# Mutating a minibinder against a Corynebacterium lactose repressor

The starting design was a 76-residue minibinder modelled along two surfaces of its target, the lactose phosphotransferase system repressor from Corynebacterium (possibly one domain of it).

Target sequence: MYATLRQDIIAEEINSHGAMTVAELAEKHGVSAETVRRDLDVLEKSRLVSRVHGGAVPWLQGQRRTGTGTSSSGTETAVSERQTSAREAKERIAIAAAGLLPTTGSVIVDAGTTTVLLADPILNHPDLAVVTNSLMLAHRLSAADHRLLRMVGGRVRGVTQAVVGADAVADFERLRADVAFLGANGVTAGFGLSTPDPSEGQTKTAMARSARRRVALVDATKLGEELLYSFARPSDIDILITDAPEDHPVVRELTTHGLDVIHA

Starting binder: GSLFQQIFDIDGQYLVEVTYVNDNGEEGTVNLLFPSTTTYDEVWDFEVDLMILFEDNQEDFTDDDIEDLYDEFVAR

The binder's third strand paired with the target's backbone at H53. Its first helix set W44, V48, M51 and I52 against target side chains, with acidic residues alongside forming salt bridges.

All structures and effects here came from computation, and none was measured in an experiment. Each trial mutated the incumbent, meaning the best binder so far, and was compared with it.

## Trial 1: D45K and E55Q

D45K with E55Q came out level in the prediction, so the incumbent stayed. The binder lost salt bridges from D45 to target R87 and from E55 to target K90 and K222, while Q55 hydrogen-bonded to the backbone of target V159. Those bridges were apparently dispensable, or their loss was offset.

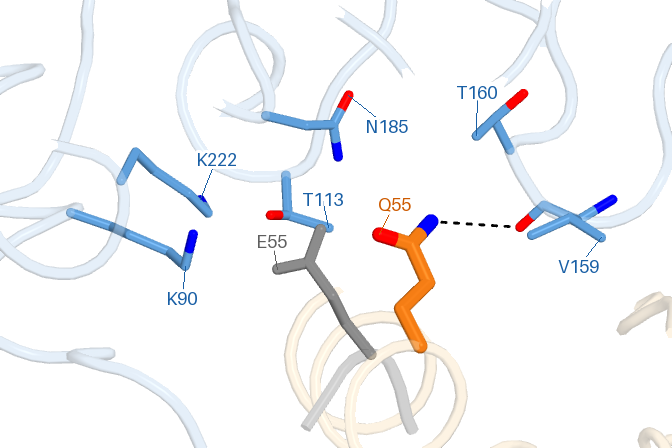
Binder mutation E55Q near target K90, V159 and K222, with the old side chain gray, the new one orange and target residues blue. Here and below, any dashes link polar atoms that lie close in one sampled model; some don't hold up in repeat predictions, and the text doesn't count them.

## Trial 2: V30L, W44E and E55Q

V30L, W44E and E55Q together were predicted to weaken binding greatly and were dropped. No reliable pose emerged. V30 had been peripheral and E55Q tolerated earlier, so suspicion fell on replacing W44, whose large ring had rested against target V116, A119, M136 and R140.

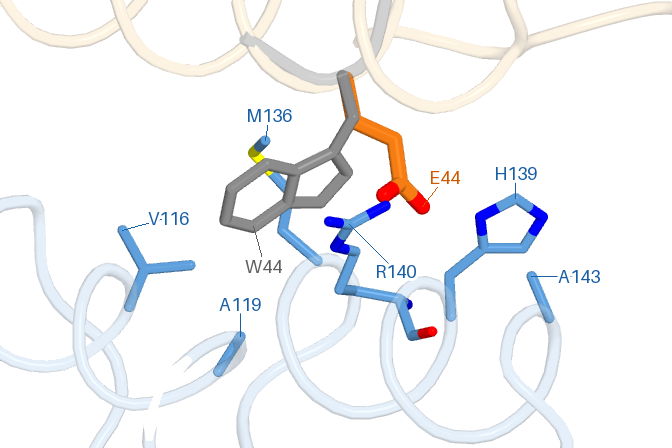
W44E, overlaid on the earlier pose, near target V116, A119, M136 and R140.

## Trial 3: E67Q

E67Q left predicted binding essentially unchanged and was not kept. Glutamine lay against target H53 as the similarly shaped glutamate had, suggesting that this contact needed no charge.

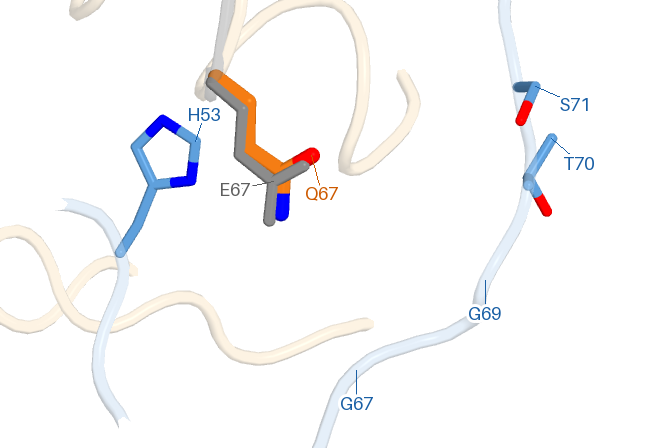
E67Q beside target H53 and S71.

## Trial 4: L15M

L15M tied with the incumbent in the prediction, and leucine remained. Either hydrophobic side chain covered target V52 from the binder's second strand.

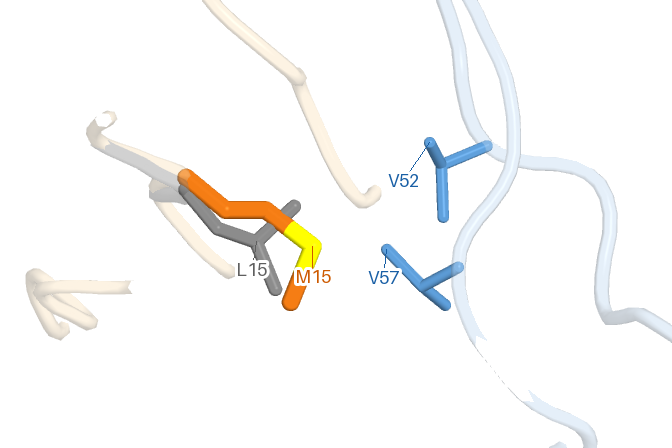
L15M beside target V52 and V57.

## Trial 5: Q5N

With Q5N, the binder was about as likely to bind, by the model, and the incumbent stood. The shorter amide in the first strand only grazed target Q161, where glutamine had packed, while binder L69 gained contact with target Q83.

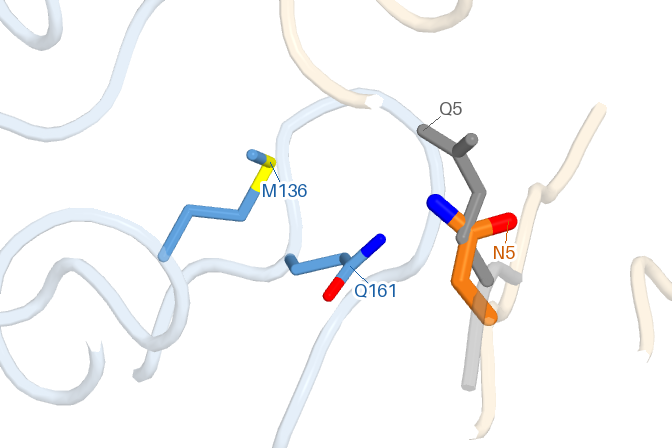
Q5N near target M136 and Q161.

## Trial 6: I52R and E55Y

I52R with E55Y came out far behind in the prediction and was discarded. The model could not place this binder reliably. I52 had nestled among target Q83, R87, K90 and T113, where arginine would plausibly meet repulsion, although bulky tyrosine at 55 could also have contributed.

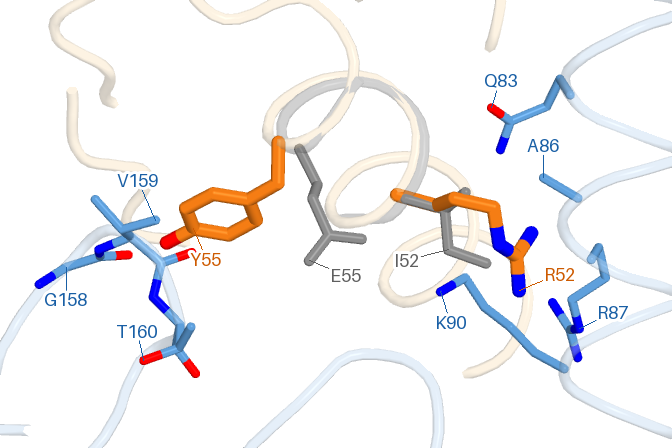
I52R and E55Y, overlaid on the earlier pose, near target Q83, R87, K90 and V159.

## Trial 7: I52A and E67Y

I52A with E67Y made the binder much less likely to bind, by the model, and was rejected. The pose was again uncertain. Alanine may have left isoleucine's space unfilled, or tyrosine may have crowded target H53.

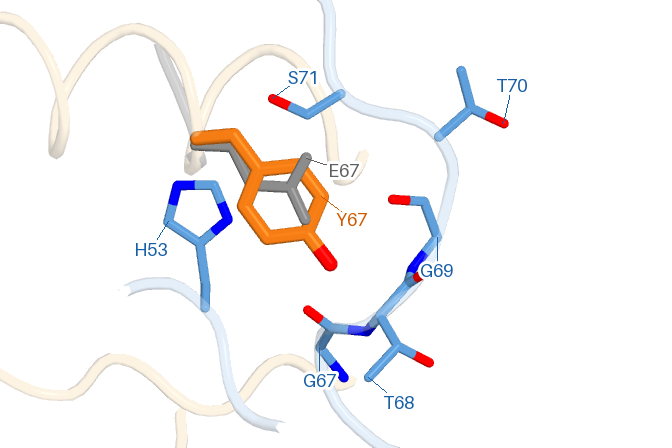
E67Y, overlaid on the earlier pose, near target H53 and S71.

## Trial 8: E26D and N31R

E26D with N31R was predicted to strengthen binding, and this variant became the incumbent. Both sat in the third strand, where position 26 made no lasting target contact. R31 kept asparagine's backbone pairing with target H53 and packing against V52, but lost contact with T66. The contacts did not explain the gain.

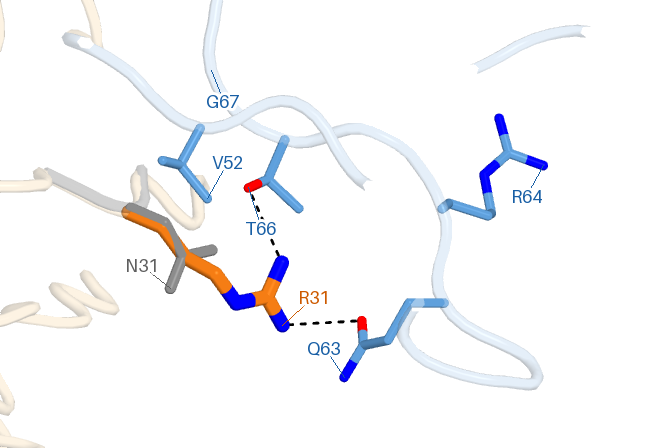
N31R near target V52, R64 and T66.

## Trial 9: F34Y, E55K and Y70E

F34Y, E55K and Y70E together fell far behind in the prediction and were not retained. No dependable pose was found. F34 had only brushed target T21, but lysine at 55 would face target K90 and K222, and glutamate at 70 removed a ring lying against target H53 and G54. Either change could have been costly.

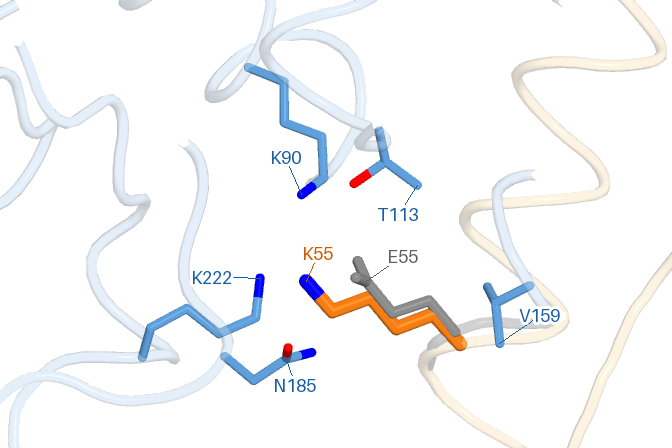
E55K, overlaid on the earlier pose, near target K90, T113 and K222.

## Trial 10: R31H and W44Q

R31H with W44Q was predicted to weaken binding sharply, leaving the incumbent in place. The binder had no convincing pose. As in trial 2, a smaller polar residue had replaced W44, which suggested that its hydrophobic bulk mattered, though R31H could have shared the blame.

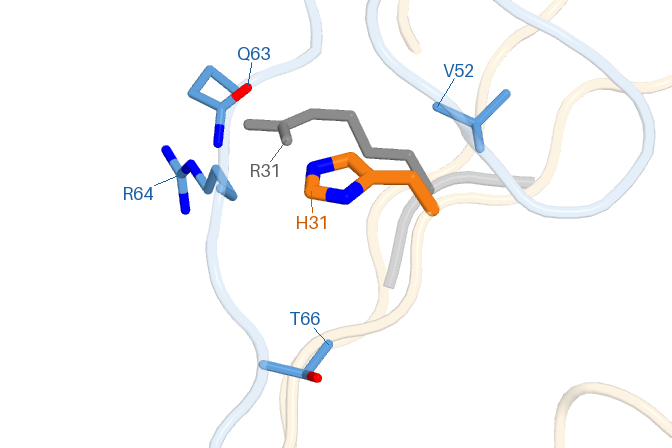
R31H near target V52, R64 and T66.

## Trial 11: D41K

D41K came out ahead in the prediction and was carried forward. In the first helix, aspartate had formed a salt bridge with target R140; lysine formed one with target D120 instead and also packed against R140. The new pairing and longer side chain apparently outweighed having two positive charges close together.

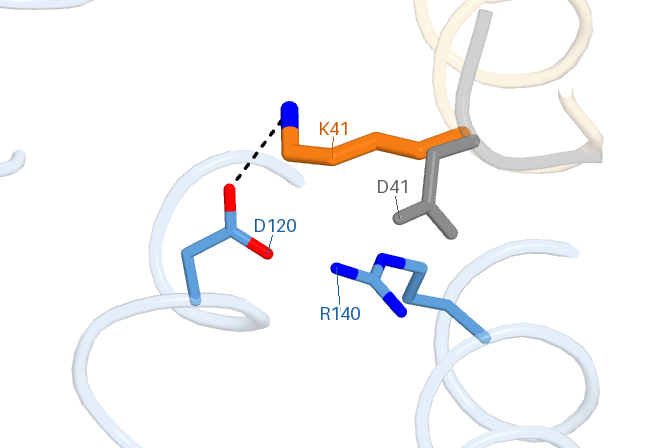
D41K beside target D120 and R140.

## Trial 12: L3A, I7L and E47M

L3A, I7L and E47M made the binder more likely to bind, by the model, and all joined the incumbent. In the first strand, position 3 still skimmed the target's loop around V159, and L7 now grazed target H139. M47 lay against target M136 as glutamate had. A nonpolar partner plausibly suited that methionine better, but no mutation was tested alone.

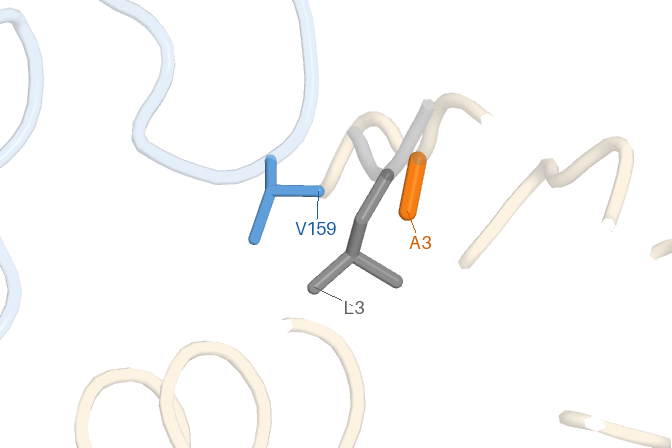
L3A beside target V159.

## Trial 13: L33W and E67P

L33W with E67P was predicted to weaken binding and was set aside. L33 had fitted among target A19, M20, T21, V52 and G55 and paired with the H53 backbone. Tryptophan kept only T21, and binder I10 and L15 lost their packing, as though the ring were too large. P67 still contacted target H53 and added a hydrogen bond, though proline may have strained the second helix.

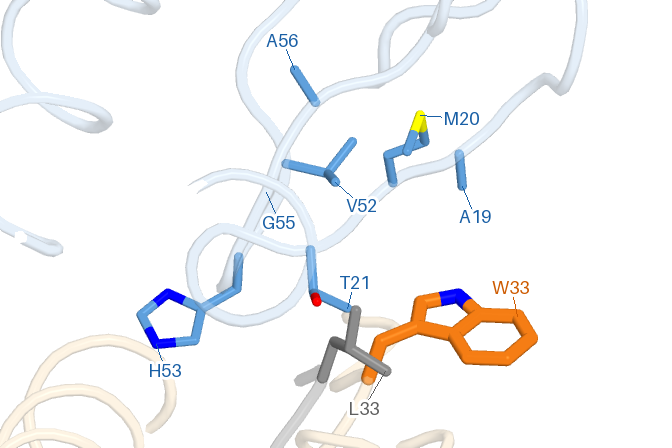
L33W among target A19, M20, T21 and V52.

## Trial 14: L7V, L33F and E67A

L7V, L33F and E67A came out behind in the prediction, so the incumbent remained. None of the new residues held a stable target contact, and binder I10 again lost target G18 and A19. An aromatic ring at 33 seemed a poor fit once more, though the accompanying mutations prevented a firm assignment.

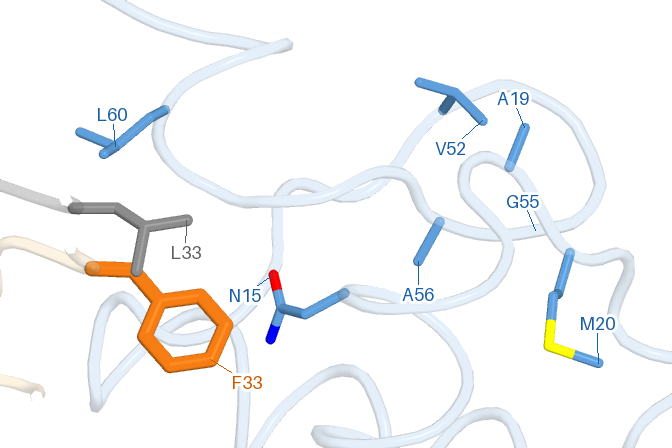
L33F near target A19, M20 and V52.

## Trial 15: I52L

I52L made the binder less likely to bind, by the model, and isoleucine was retained. Leucine still touched target R87 and K90 but lost Q83 and T113, and binder E55 lost its salt bridges. Because the two residues are isomers, shape probably mattered here, consistent with the setbacks involving arginine and alanine.

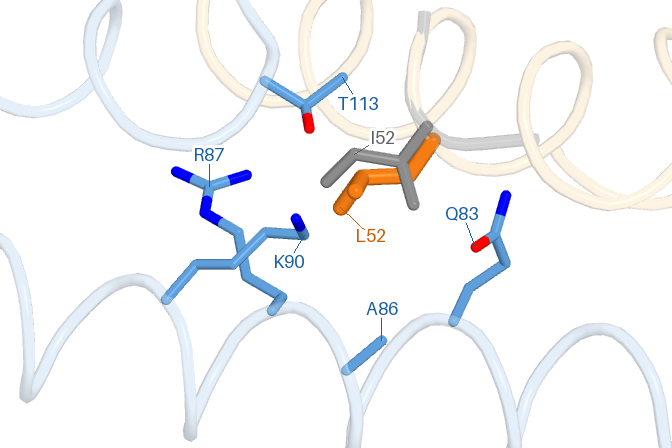
I52L among target Q83, R87, K90 and T113.

## Trial 16: P35N and D45N

P35N with D45N came out ahead in the prediction and became the incumbent. In the loop after the third strand, proline had made only glancing contact, whereas N35 packed against target T21 and hydrogen-bonded to it. N45 exchanged aspartate's salt bridge with target R87 for a hydrogen bond. The new bond at 35 may have helped, but the two effects were not separated.

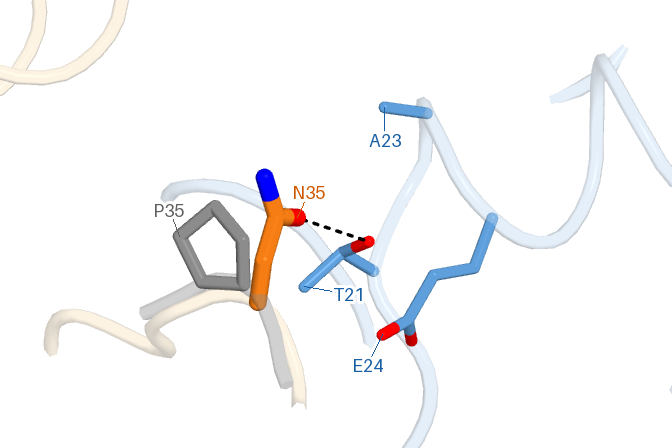
P35N near target T21, A23 and E24.

## The resulting design

The best design overall carried L3A, I7L, E26D, N31R, P35N, D41K, D45N and E47M. It came out far ahead of the start in the prediction, with a confidently modelled interface.

Final binder: GSAFQQLFDIDGQYLVEVTYVNDNGDEGTVRLLFNSTTTYKEVWNFMVDLMILFEDNQEDFTDDDIEDLYDEFVAR

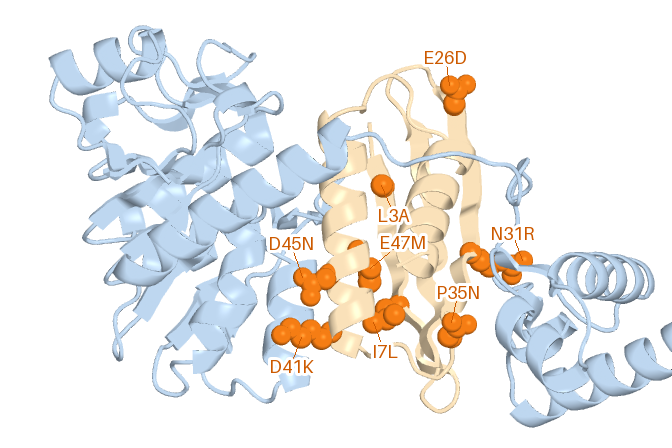
The final complex, with the target pale blue, the binder pale orange and side chains that differ from the start as orange spheres.

## What this target wants

The predictions favored a binder anchored on both surfaces. On the first helix, that meant tryptophan at 44 against target V116, A119, M136 and R140, and isoleucine at 52 against target R87, K90 and T113. On the third strand, it meant leucine at 33, with positions 31 and 33 pairing with the target's H53 backbone. Of these choices, only isoleucine was tested by a lone mutation.

Around the anchors, the model preferred lysine at 41, facing target D120. Arginine at 31, asparagine at 35 and 45, and methionine at 47 were favored within combinations, while positions 5, 15 and 67 tolerated conservative swaps.

The predictions argued against leucine at 52 and, less directly, against arginine or alanine there, smaller polar residues at 44 and aromatic rings at 33. Lysine or tyrosine at 55 and glutamate at 70 remained suspect, having appeared only in combinations predicted to bind far more weakly.